The target is a NodB homology domain-containing protein from an Actinomycetota bacterium.

Target sequence: MYHDLGDDASSNDLYLLSSTSFRAQIEAISQLARSHRTPLVRLAAEPQPGIAVTFDDGYRSTLAIAAPLLEQHGMPFHVFATRAYCQSGDARYLNETDLYELASLPNVVIGAHGTTHTRLAQMSQEDLHRELLDAKDWLQQVIQRPVDSLSYPHGSFTPATAEAVQRHGYSYACSSQPGTFHSVEQRFAIPRIDIWSRDSARTATHKLRGAWDWIL

Starting nanobody, numbered sequentially rather than by an antibody scheme: QVQLVESGGGLVQTGDSLRLSCAASGRTFSITTMGWFRQAPGKERELVAAIYVLVDLPYYADFAKGRFTISRDNAKNMLYLRMSSLKPEDTAVYYCAARERFRLSLSPELFDYWGQGTQVTVSS

Folding the sequences together gives this model.
């Protein structure tokens, strides 16, 4: 799980990873996938062996930094976009033209990250319905493709939240809890491994190995 | 607000190498993509190579892979194209191009700033 990329050396943002570090991590992940004979995959409702790459919040760096690199490696990836961020006019986030361009790429999957980036577990059922509907309808109109996936803002969800996500026509959803996706029963709480601003390529591969050693 | 000036073109023999240079001036810190294009007589302008500046990642057209190398010297605001194993079909006017707004596509119509071009002629 990635968030933002860039070369702001003065930043203390835990989710702002340098482009140099990101490039090194992608090369190391690709080597790890080859050494374990495990493909680089997109997520689906049914688990399959592989490594999936995901980006939250809808940062513009996903288009400007990640997409050129990942496309040259033939690596699939997911972008979970937040409606309010993408409509804000803030240059840090993907705008609607950027989202359409990303969605046109053969190996990119666009998913929702809610409307307001608010903790979904704390919402009333009425507010949750609006939050999920508005994000899904907007995103499908922008990219002109079905939106079948979501990631929970702040990792915030309950069983009732997951049921609402399913009722709104999503096929799977990602959490922020570490672990592996090995059962279809996890499809509305797919675990992910966090990547932080200070994570080296070695640290990122250690995080991945920890998740896999349990499966072997 | 960005000016681009190419140099290094000329007449060479088949199999020779040549290095093109592009000097950039003005608001160069805002550039997200730089590239080389070429146009042979009677043909459309085509991509040769580009750099996505923010990730420092080169891209090459198929005919350029393995023969041409794009590079950038940010301190000098220079873009280079080293061409080796030149062929008569590489004969063209070579253009340096740049843009401020990022696009993943490298189509020539998506570039805002252009140099005047430098002629490369490869004799048999």
């Amino acid at each position: 799980m990635y968030h933002d990329l860039g070369d702001d050396a003065s930043s203390n943002d835990l989710y702002l990873l340098s482009s140099t570090s990101f490039r090194a991590q992608i090369e190391a992940i690709s080597q790890l996938a080859r050494s374990h004979r495990t493909p680089l995959v997109r997520l689906a409702a049914e688990p399959q062996p592989g490594i999936a790459v995901t980006f939250d919040d809808g940062y513009r760096s996903t288009l400007a930094i990640a997409a050129p690199l990942l496309e040259q490696h033939g690596m699939p990836f997911h972008v979970f976009a937040t409606r309010a961020y993408c409509q804000s006019g803030d240059a840090r986030y993907l705008n609607e033209t950027d989202l359409y361009e990303l969605a046109s790429l053969p190996n990119v999957v666009i998913g929702a990250h809610g409307t307001t980036h608010t903790r979904l577990a704390q919402m009333s059922q009425e507010d949750l319905h609006r939050e999920l509907l508005d994000a899904k309808d907007w995103l499908q109109q922008v990219i002109q493709r079905p939106v079948d996936s979501l990631s929970y803002p702040h990792g915030s969800f309950t069983p009732a939240t997951a049921e609402a996500v399913q009722r709104h026509g999503y096929s799977y959803a990602c959490s922020s809890q570490p672990g592996t996706f090995h059962s279809v029963e996890q499809r509305f709480a797919i675990p992910r491994i966090d990547i932080w601003s200070r994570d080296s390529a070695r640290t990122a591969t250690h995080k991945l190995r920890g998740a896999w050693d349990w499966i072997l | 607000q960005v000016q681009l000036v190419e140099s290094g073109g000329g007449l060479v023999q088949t199999g020779d190498s040549l290095r093109l240079s592009c000097a950039a001036s003005g608001r160069t810190f805002s550039i997200t993509t730089m590239g080389w294009f070429r146009q042979a007589p009677g043909k459309e302008r085509e991509l040769v190579a580009a750099i996505y500046v923010l990730v420092d990642l080169p891209y090459y057209a198929d005919f350029a892979k393995g023969r041409f190398t794009i590079s950038r010297d940010n301190a000098k605001n220079m873009l280079y194209l080293r061409m080796s194993s030149l062929k008569p079909e590489d004969t063209a006017v070579y253009y340096c191009a740049a843009r401020e707004r990022f696009r993943l596509s490298l189509s020539p119509e998506l570039f805002d700033y252009w140099g005047q071009g430098t002629q490369v002629t490869v004799s048999s």

Every structure and every effect on binding described here is a computed prediction, not a measurement.

Round 1. What happens when the starting nanobody receives V55→A in CDR2 and R101→E in CDR3?

Result: The pair is predicted to improve binding and becomes the reference, the design on which further substitutions are tried. Binder R101 only grazes target T97, whereas glutamate forms a salt bridge with target R60, despite lying near the target's similarly charged D98. A55 keeps valine's backbone hydrogen bond to target R23 and its packing on I65, which binder L54 now also touches. The new charge pair is a plausible cause, but neither substitution is tested alone.

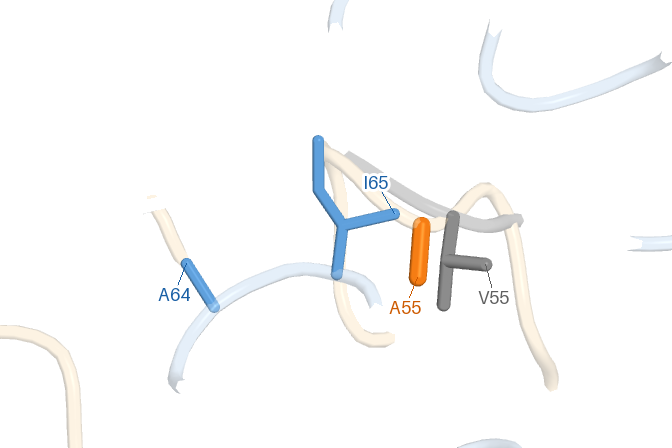
V55→A beside target A64 and I65, with the old side chain gray, the new one orange and target residues blue. These views use one predicted model apiece and draw its polar contacts as dashes; only those that persist from model to model count as bonds in the text.

Round 2. How does L104→H, in CDR3, compare with the reference?

Result: It is predicted to impair binding, so leucine stays. L104 lies against a hydrophobic patch of target L63, A67, P68 and L105. Histidine keeps the backbone hydrogen bond to target E101 and the contact with L105, but leaves the rest of the patch for E71. The binder's salt bridge to target R60 also disappears. The polar ring is probably a poorer match for this surface.

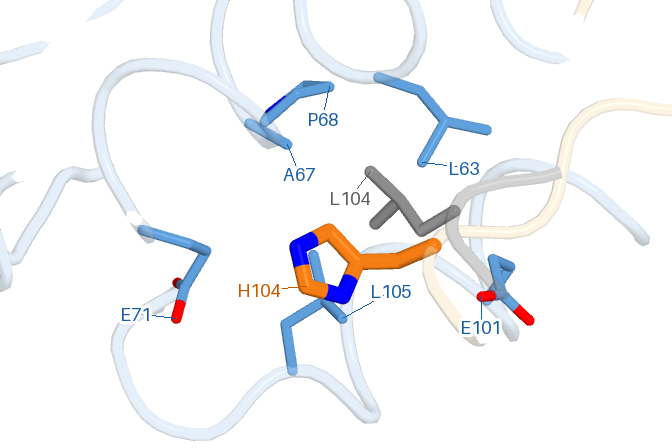
L104→H with target L63, A67, P68, E71, E101 and L105.

Round 3. What follows from combining Y52→F in CDR2 with L104→R?

Result: The combination is predicted to impair binding severely and is dropped. In the reference, both binder residues rest on target P68, but the variant cannot be placed reliably, so its contacts are unknown. Putting a charge on the hydrophobic patch seems a likelier problem than removing the tyrosine hydroxyl.

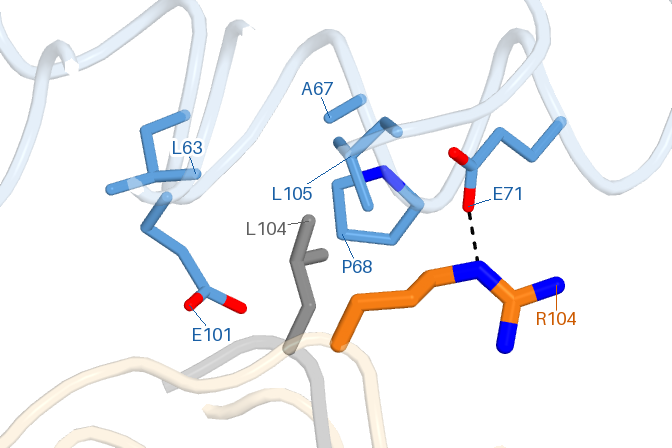
L104→R shown with target L63, A67, P68, E71, E101 and L105.

Round 4. What do D56→E in CDR2 and L104→H do together?

Result: They are predicted to impair binding greatly, and the reference stands. Binder D56 normally makes a backbone hydrogen bond with target R23, but no dependable complex emerges to show what glutamate does. Since histidine alone costs less, lengthening the acidic side chain appears to add to the harm, at least in this pairing.

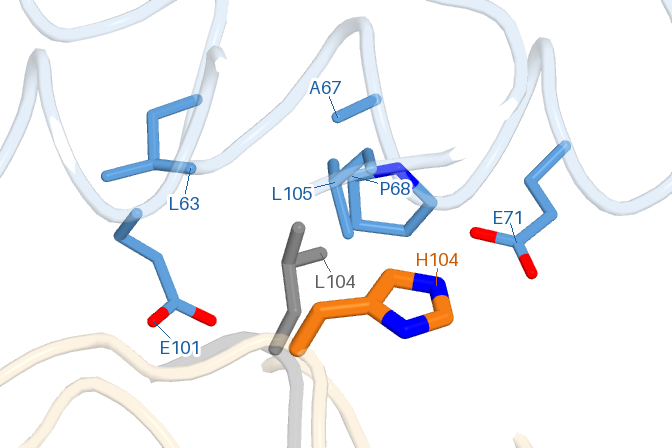
The L104→H substitution near target L63, A67, P68, E71, E101 and L105.

Round 5. How does the nanobody respond to L104→I?

Result: Binding is predicted to stay about the same, and leucine is retained. Isoleucine covers the same target residues, L63, A67, P68 and L105, and keeps the backbone hydrogen bond to target E101, as suits an equally hydrophobic isomer. The salt bridge from binder E101 to target R60 is lost without evident cost, which suggests that its loss alone does not explain round 2.

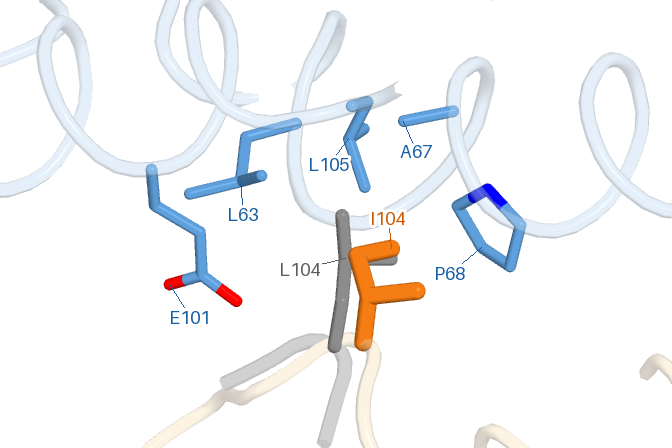
L104→I with target L63, A67, P68, E101 and L105.

Round 6. What is the effect of L57→V in CDR2?

Result: This substitution is predicted to improve binding and enters the reference. Valine meets target P68, L69 and Q72 just as leucine does, so the differences lie elsewhere. Binder A55 now reaches target P68, binder F102 gains a backbone hydrogen bond to target R60, and binder R103 forms a salt bridge with target D98. Binder P58 gives up its backbone hydrogen bond to target Q72. The shorter side chain may let both loops settle differently against the target.

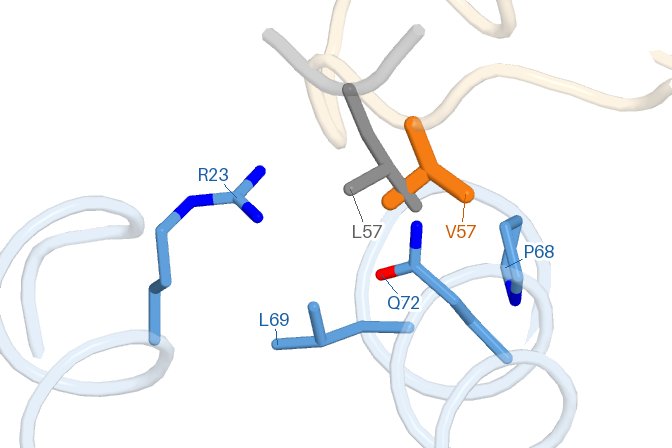
L57→V beside target R23, P68, L69 and Q72.

Round 7. What happens with L54→G and D56→S, both in CDR2?

Result: The pair is predicted to impair binding sharply and is discarded. In the reference, binder L54 brushes target S19, A64 and I65, while D56 has its backbone hydrogen bond with target R23. The variant has no trustworthy placement. Glycine might loosen the loop, and serine removes a negative charge near the target arginine, but these possibilities cannot be separated.

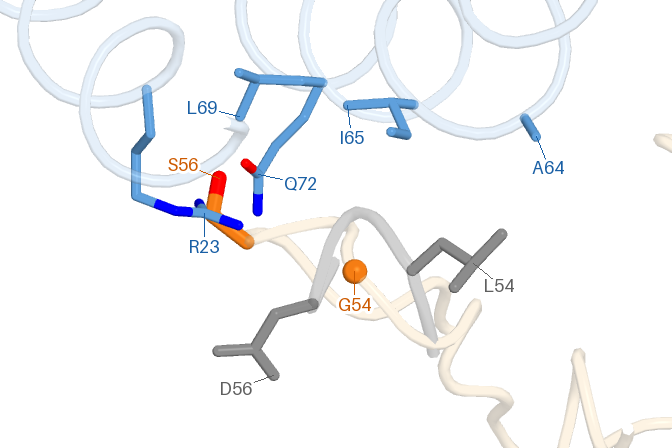
D56→S and L54→G, laid onto the earlier design's pose, with target R23, A64, I65, L69 and Q72.

Round 8. How does the binder fare with Y52→M, D56→E and E101→L?

Result: These substitutions are predicted to impair binding heavily, and none is kept. M52 still rests on target P68, and E56 even forms a salt bridge with target R23 in place of the backbone hydrogen bond. However, L101 cannot pair with the charge of target R60, binder R103 loses its salt bridge to target E101, and binder L104 slips off target A67 and P68. A new charge pair in CDR2 apparently cannot offset this disruption of CDR3.

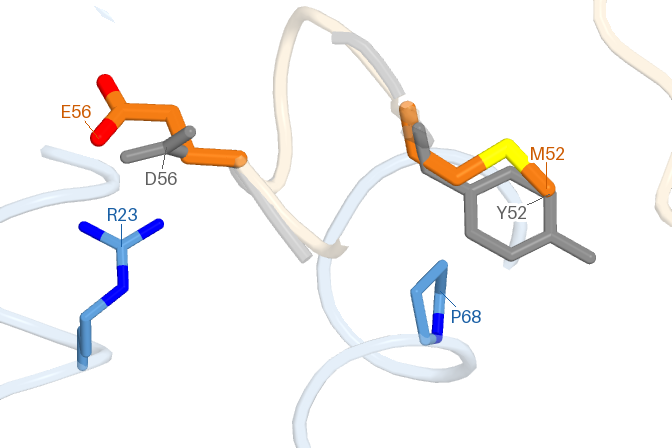
D56→E and Y52→M with target R23 and P68.

Round 9. What comes of V57→Y and P58→S in CDR2, together with S105→E in CDR3?

Result: The set is predicted to impair binding severely, leaving the reference unchanged. There, V57 sits against target P68, L69 and Q72, P58 skims Q72, and S105 makes a backbone hydrogen bond with target E101. The variant's arrangement is too uncertain to read. Tyrosine may crowd a site that suits valine, serine may relax the loop, and glutamate may be repelled by target E101.

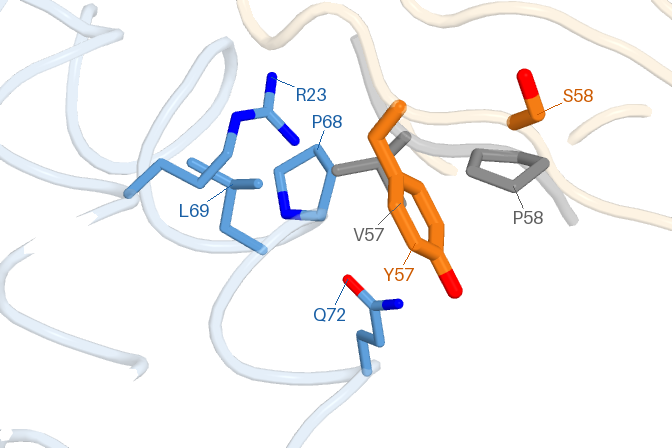
V57→Y and P58→S near target R23, P68, L69 and Q72.

Round 10. What if CDR2 takes Y52→F, L54→E and P58→T?

Result: Predicted binding is essentially unchanged, and the variant is not adopted. F52 lies on target P68 as tyrosine does, suggesting that the hydroxyl is dispensable, and T58 remains marginal at target Q72. E54 packs against target I65 and forms a salt bridge with R60, while binder E101 and F102 lose their bonds to that arginine. Binder R103 also ceases to sit near its like charge. These gains and losses may roughly cancel.

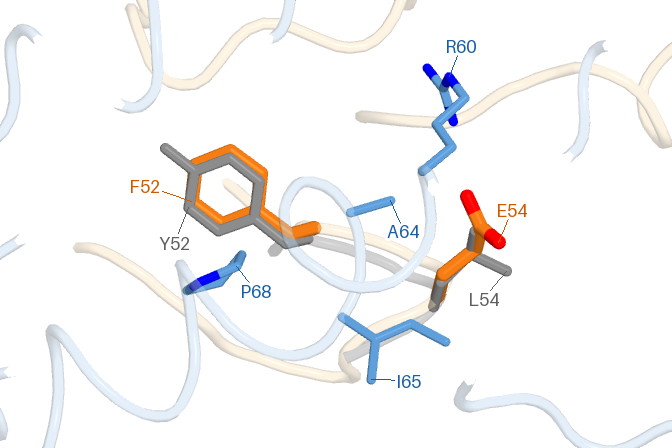
L54→E and Y52→F with target R60, A64, I65 and P68.

Round 11. What is the outcome of T32→Y in CDR1 with S107→P in CDR3?

Result: Together they are predicted to impair binding greatly, and both are dropped. Neither position has a persistent target contact before or after. The salt bridge from binder E101 to target R60 vanishes, but round 5 tolerates that, so the contacts do not explain a loss this large. An indirect effect on loop shape is possible.

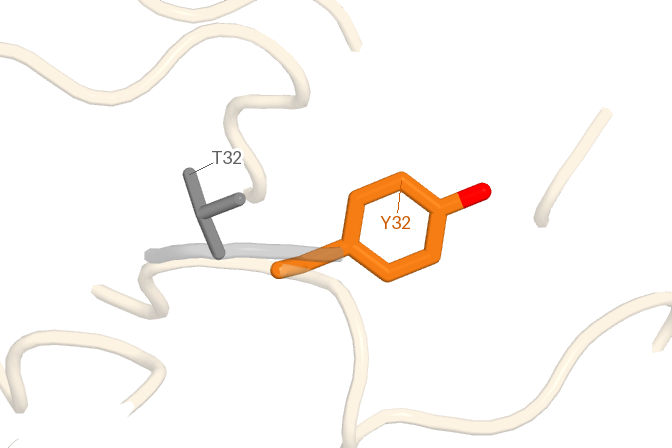
T32→Y, with no target residue close enough to be drawn.

Round 12. How do L54→V in CDR2 and F102→I and R103→M in CDR3 affect the design?

Result: They are predicted to impair binding strongly and are not carried forward. In the reference, L54 touches the target only lightly, F102 lies against target L63 and A64, and R103 forms salt bridges with target D98 and E101. No reliable complex is found for the variant. Methionine cannot make those charge pairs, which may matter, although the two new β-branched residues could also contribute.

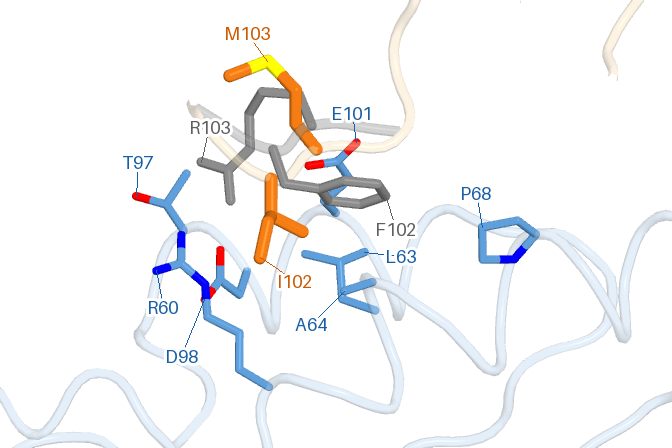
F102→I and R103→M with target R60, L63, A64, P68, T97, D98 and E101.

Round 13. What happens when Y52→M, A55→D and L104→R are combined?

Result: This variant is predicted to impair binding severely and is set aside. Its position on the target is uncertain. All three original residues touch target P68, with A55 also against I65 and L104 across the hydrophobic patch. Aspartate and arginine would bring charges to largely nonpolar surfaces, a plausible penalty because charged groups are costly to strip of water.

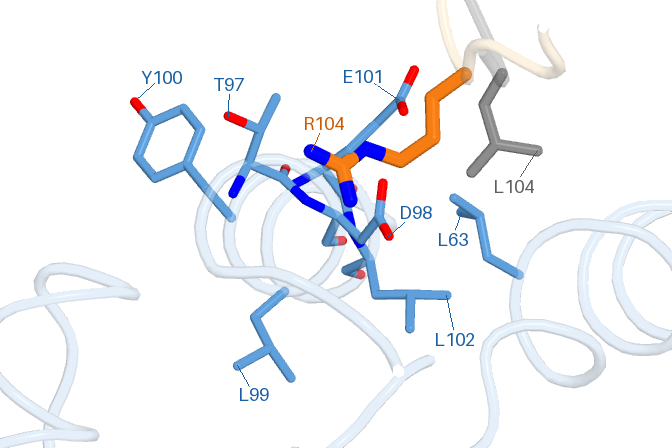
L104→R, laid onto the earlier design's pose, with target L63 and T97 through L102.

Round 14. What do T33→S in CDR1 and F102→P and L104→Y in CDR3 produce?

Result: The trio is predicted to improve binding and becomes the reference. Y104 keeps leucine's contacts with target A67, P68, E101 and L105, including the backbone hydrogen bond, and exchanges L63 for E71. Its ring and hydroxyl may suit a hydrophobic patch with a polar rim. P102 rests against target R60 and A64, giving up phenylalanine's L63 contact and backbone hydrogen bond, and may stiffen the loop. Binder R103 loses both its unfavorable closeness to target R60 and its salt bridge to D98, while position 33 still has no lasting contact. No single substitution can be credited.

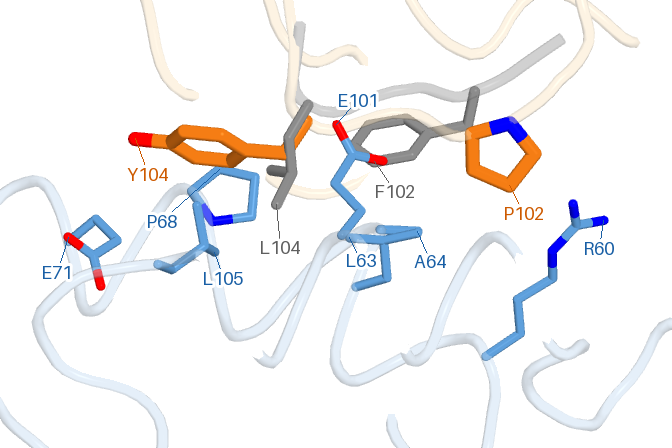
L104→Y and F102→P with target R60, L63, A64, P68, E71, E101 and L105.

Round 15. How does the binder respond to T32→N, E101→N and Y104→L?

Result: The combination is predicted to impair binding greatly, so the reference holds. Neutral N101 replaces the salt bridge to target R60 with a glancing contact, and N32 only grazes target A64. L104 touches target P68, E71 and L105 but loses A67 and E101, including the backbone hydrogen bond, while binder P102 gains target L63. Leucine makes that bond in earlier designs, so its fit probably depends on the surrounding residues.

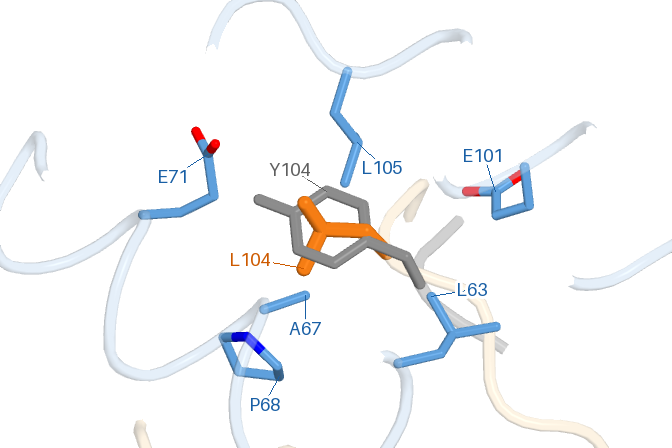
Y104→L beside target L63, A67, P68, E71, E101 and L105.

Round 16. What follows from D56→K, P58→R and Y104→W?

Result: These are predicted to impair binding sharply, and none is retained. The contacts change too little to explain it fully: K56 keeps the backbone hydrogen bond with target R23, R58 just reaches target Q72, and W104 loses only target P68. Adding positive charge to CDR2 near target R23 may be unfavorable even when the contacts survive.

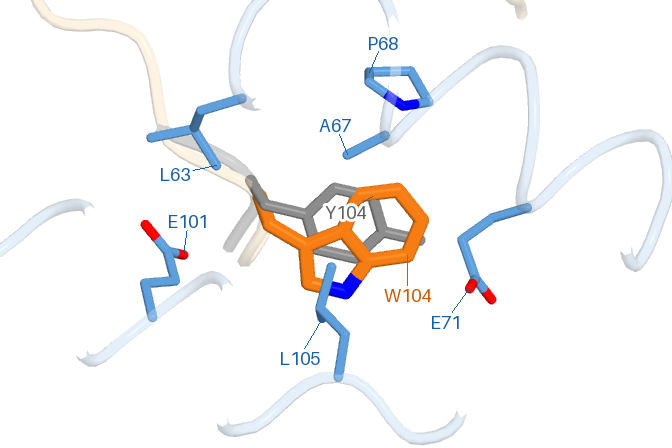
Y104→W with target L63, A67, P68, E71, E101 and L105.

Round 17. What does S105→L in CDR3 do by itself?

Result: It is predicted to impair binding, and serine stays. The backbone hydrogen bond to target E101 persists, so the contacts offer no direct explanation. Leucine finds no new packing, and a small polar residue may simply be better suited beside the target's glutamate.

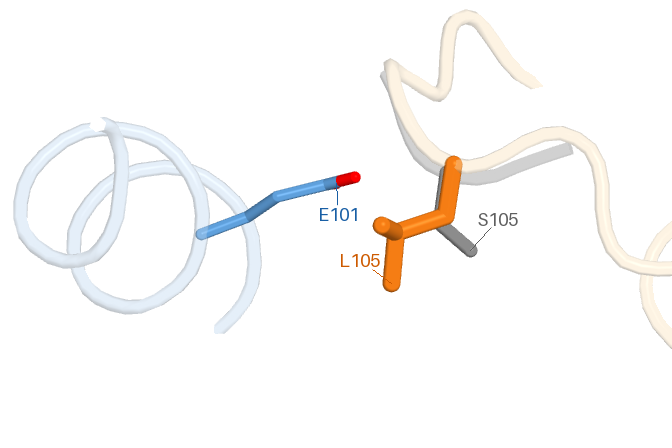
Binder S105→L next to target E101.

Round 18. What happens when Y104→W accompanies S105→L?

Result: The pair is predicted to impair binding and is not kept. Tryptophan reproduces tyrosine's contacts, both positions keep their backbone hydrogen bonds to target E101, and binder A55 gains target L69. Because S105→L alone gives a similar outcome, it may account for the loss, with tryptophan offering no clear compensation. This also hints that the CDR2 substitutions drive the larger loss in round 16.

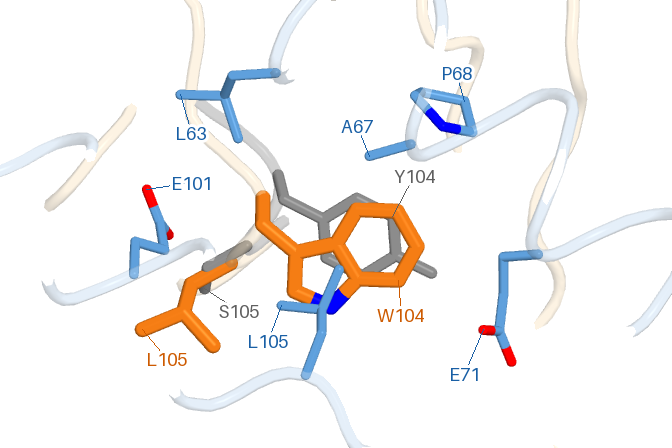
Binder Y104→W and S105→L with target L63, A67, P68, E71, E101 and L105.

The best design is the reference from round 14, carrying T33→S, V55→A, L57→V, R101→E, F102→P and L104→Y. Together these are predicted to improve binding greatly over the starting nanobody, and the interface is modelled with confidence.

Final sequence: QVQLVESGGGLVQTGDSLRLSCAASGRTFSITSMGWFRQAPGKERELVAAIYVLADVPYYADFAKGRFTISRDNAKNMLYLRMSSLKPEDTAVYYCAAREEPRYSLSPELFDYWGQGTQVTVSS

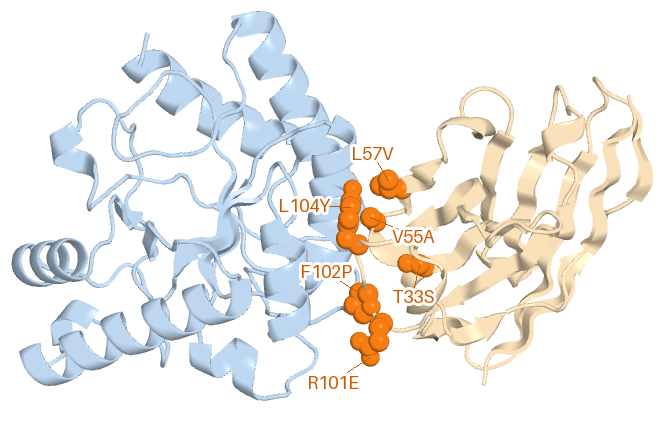
The whole final complex, with the target pale blue, the binder pale orange and side chains that differ from the start as orange spheres.

The predictions favor a binder that covers the target's helical, largely hydrophobic surface around P68 and matches the charges at its edges. In CDR2, that means an aromatic residue at 52 on target P68, a small nonpolar residue at 55 against I65 and P68, and aspartate at 56 near R23. Valine is preferred to leucine at 57, against target P68, L69 and Q72, and is the only gain traced to a single substitution.

In CDR3, they favor glutamate at binder 101 facing target R60, although that salt bridge is not indispensable. Proline at 102 and tyrosine at 104 do well in combination, with 104 needing a substantial, mostly nonpolar side chain to cover target A67, P68 and L105. Arginine at 103 and serine at 105 complete the interface at target E101.

The predictions argue most directly against histidine at binder 104 and leucine at 105. From combined substitutions, and so less certainly, they also discourage charges at 55 or 104, replacing D56 or R103, a bulky ring at 57, and added positive charge near target R23. Positions without steady contacts, such as binder 32 and 107, should not be assumed free to change.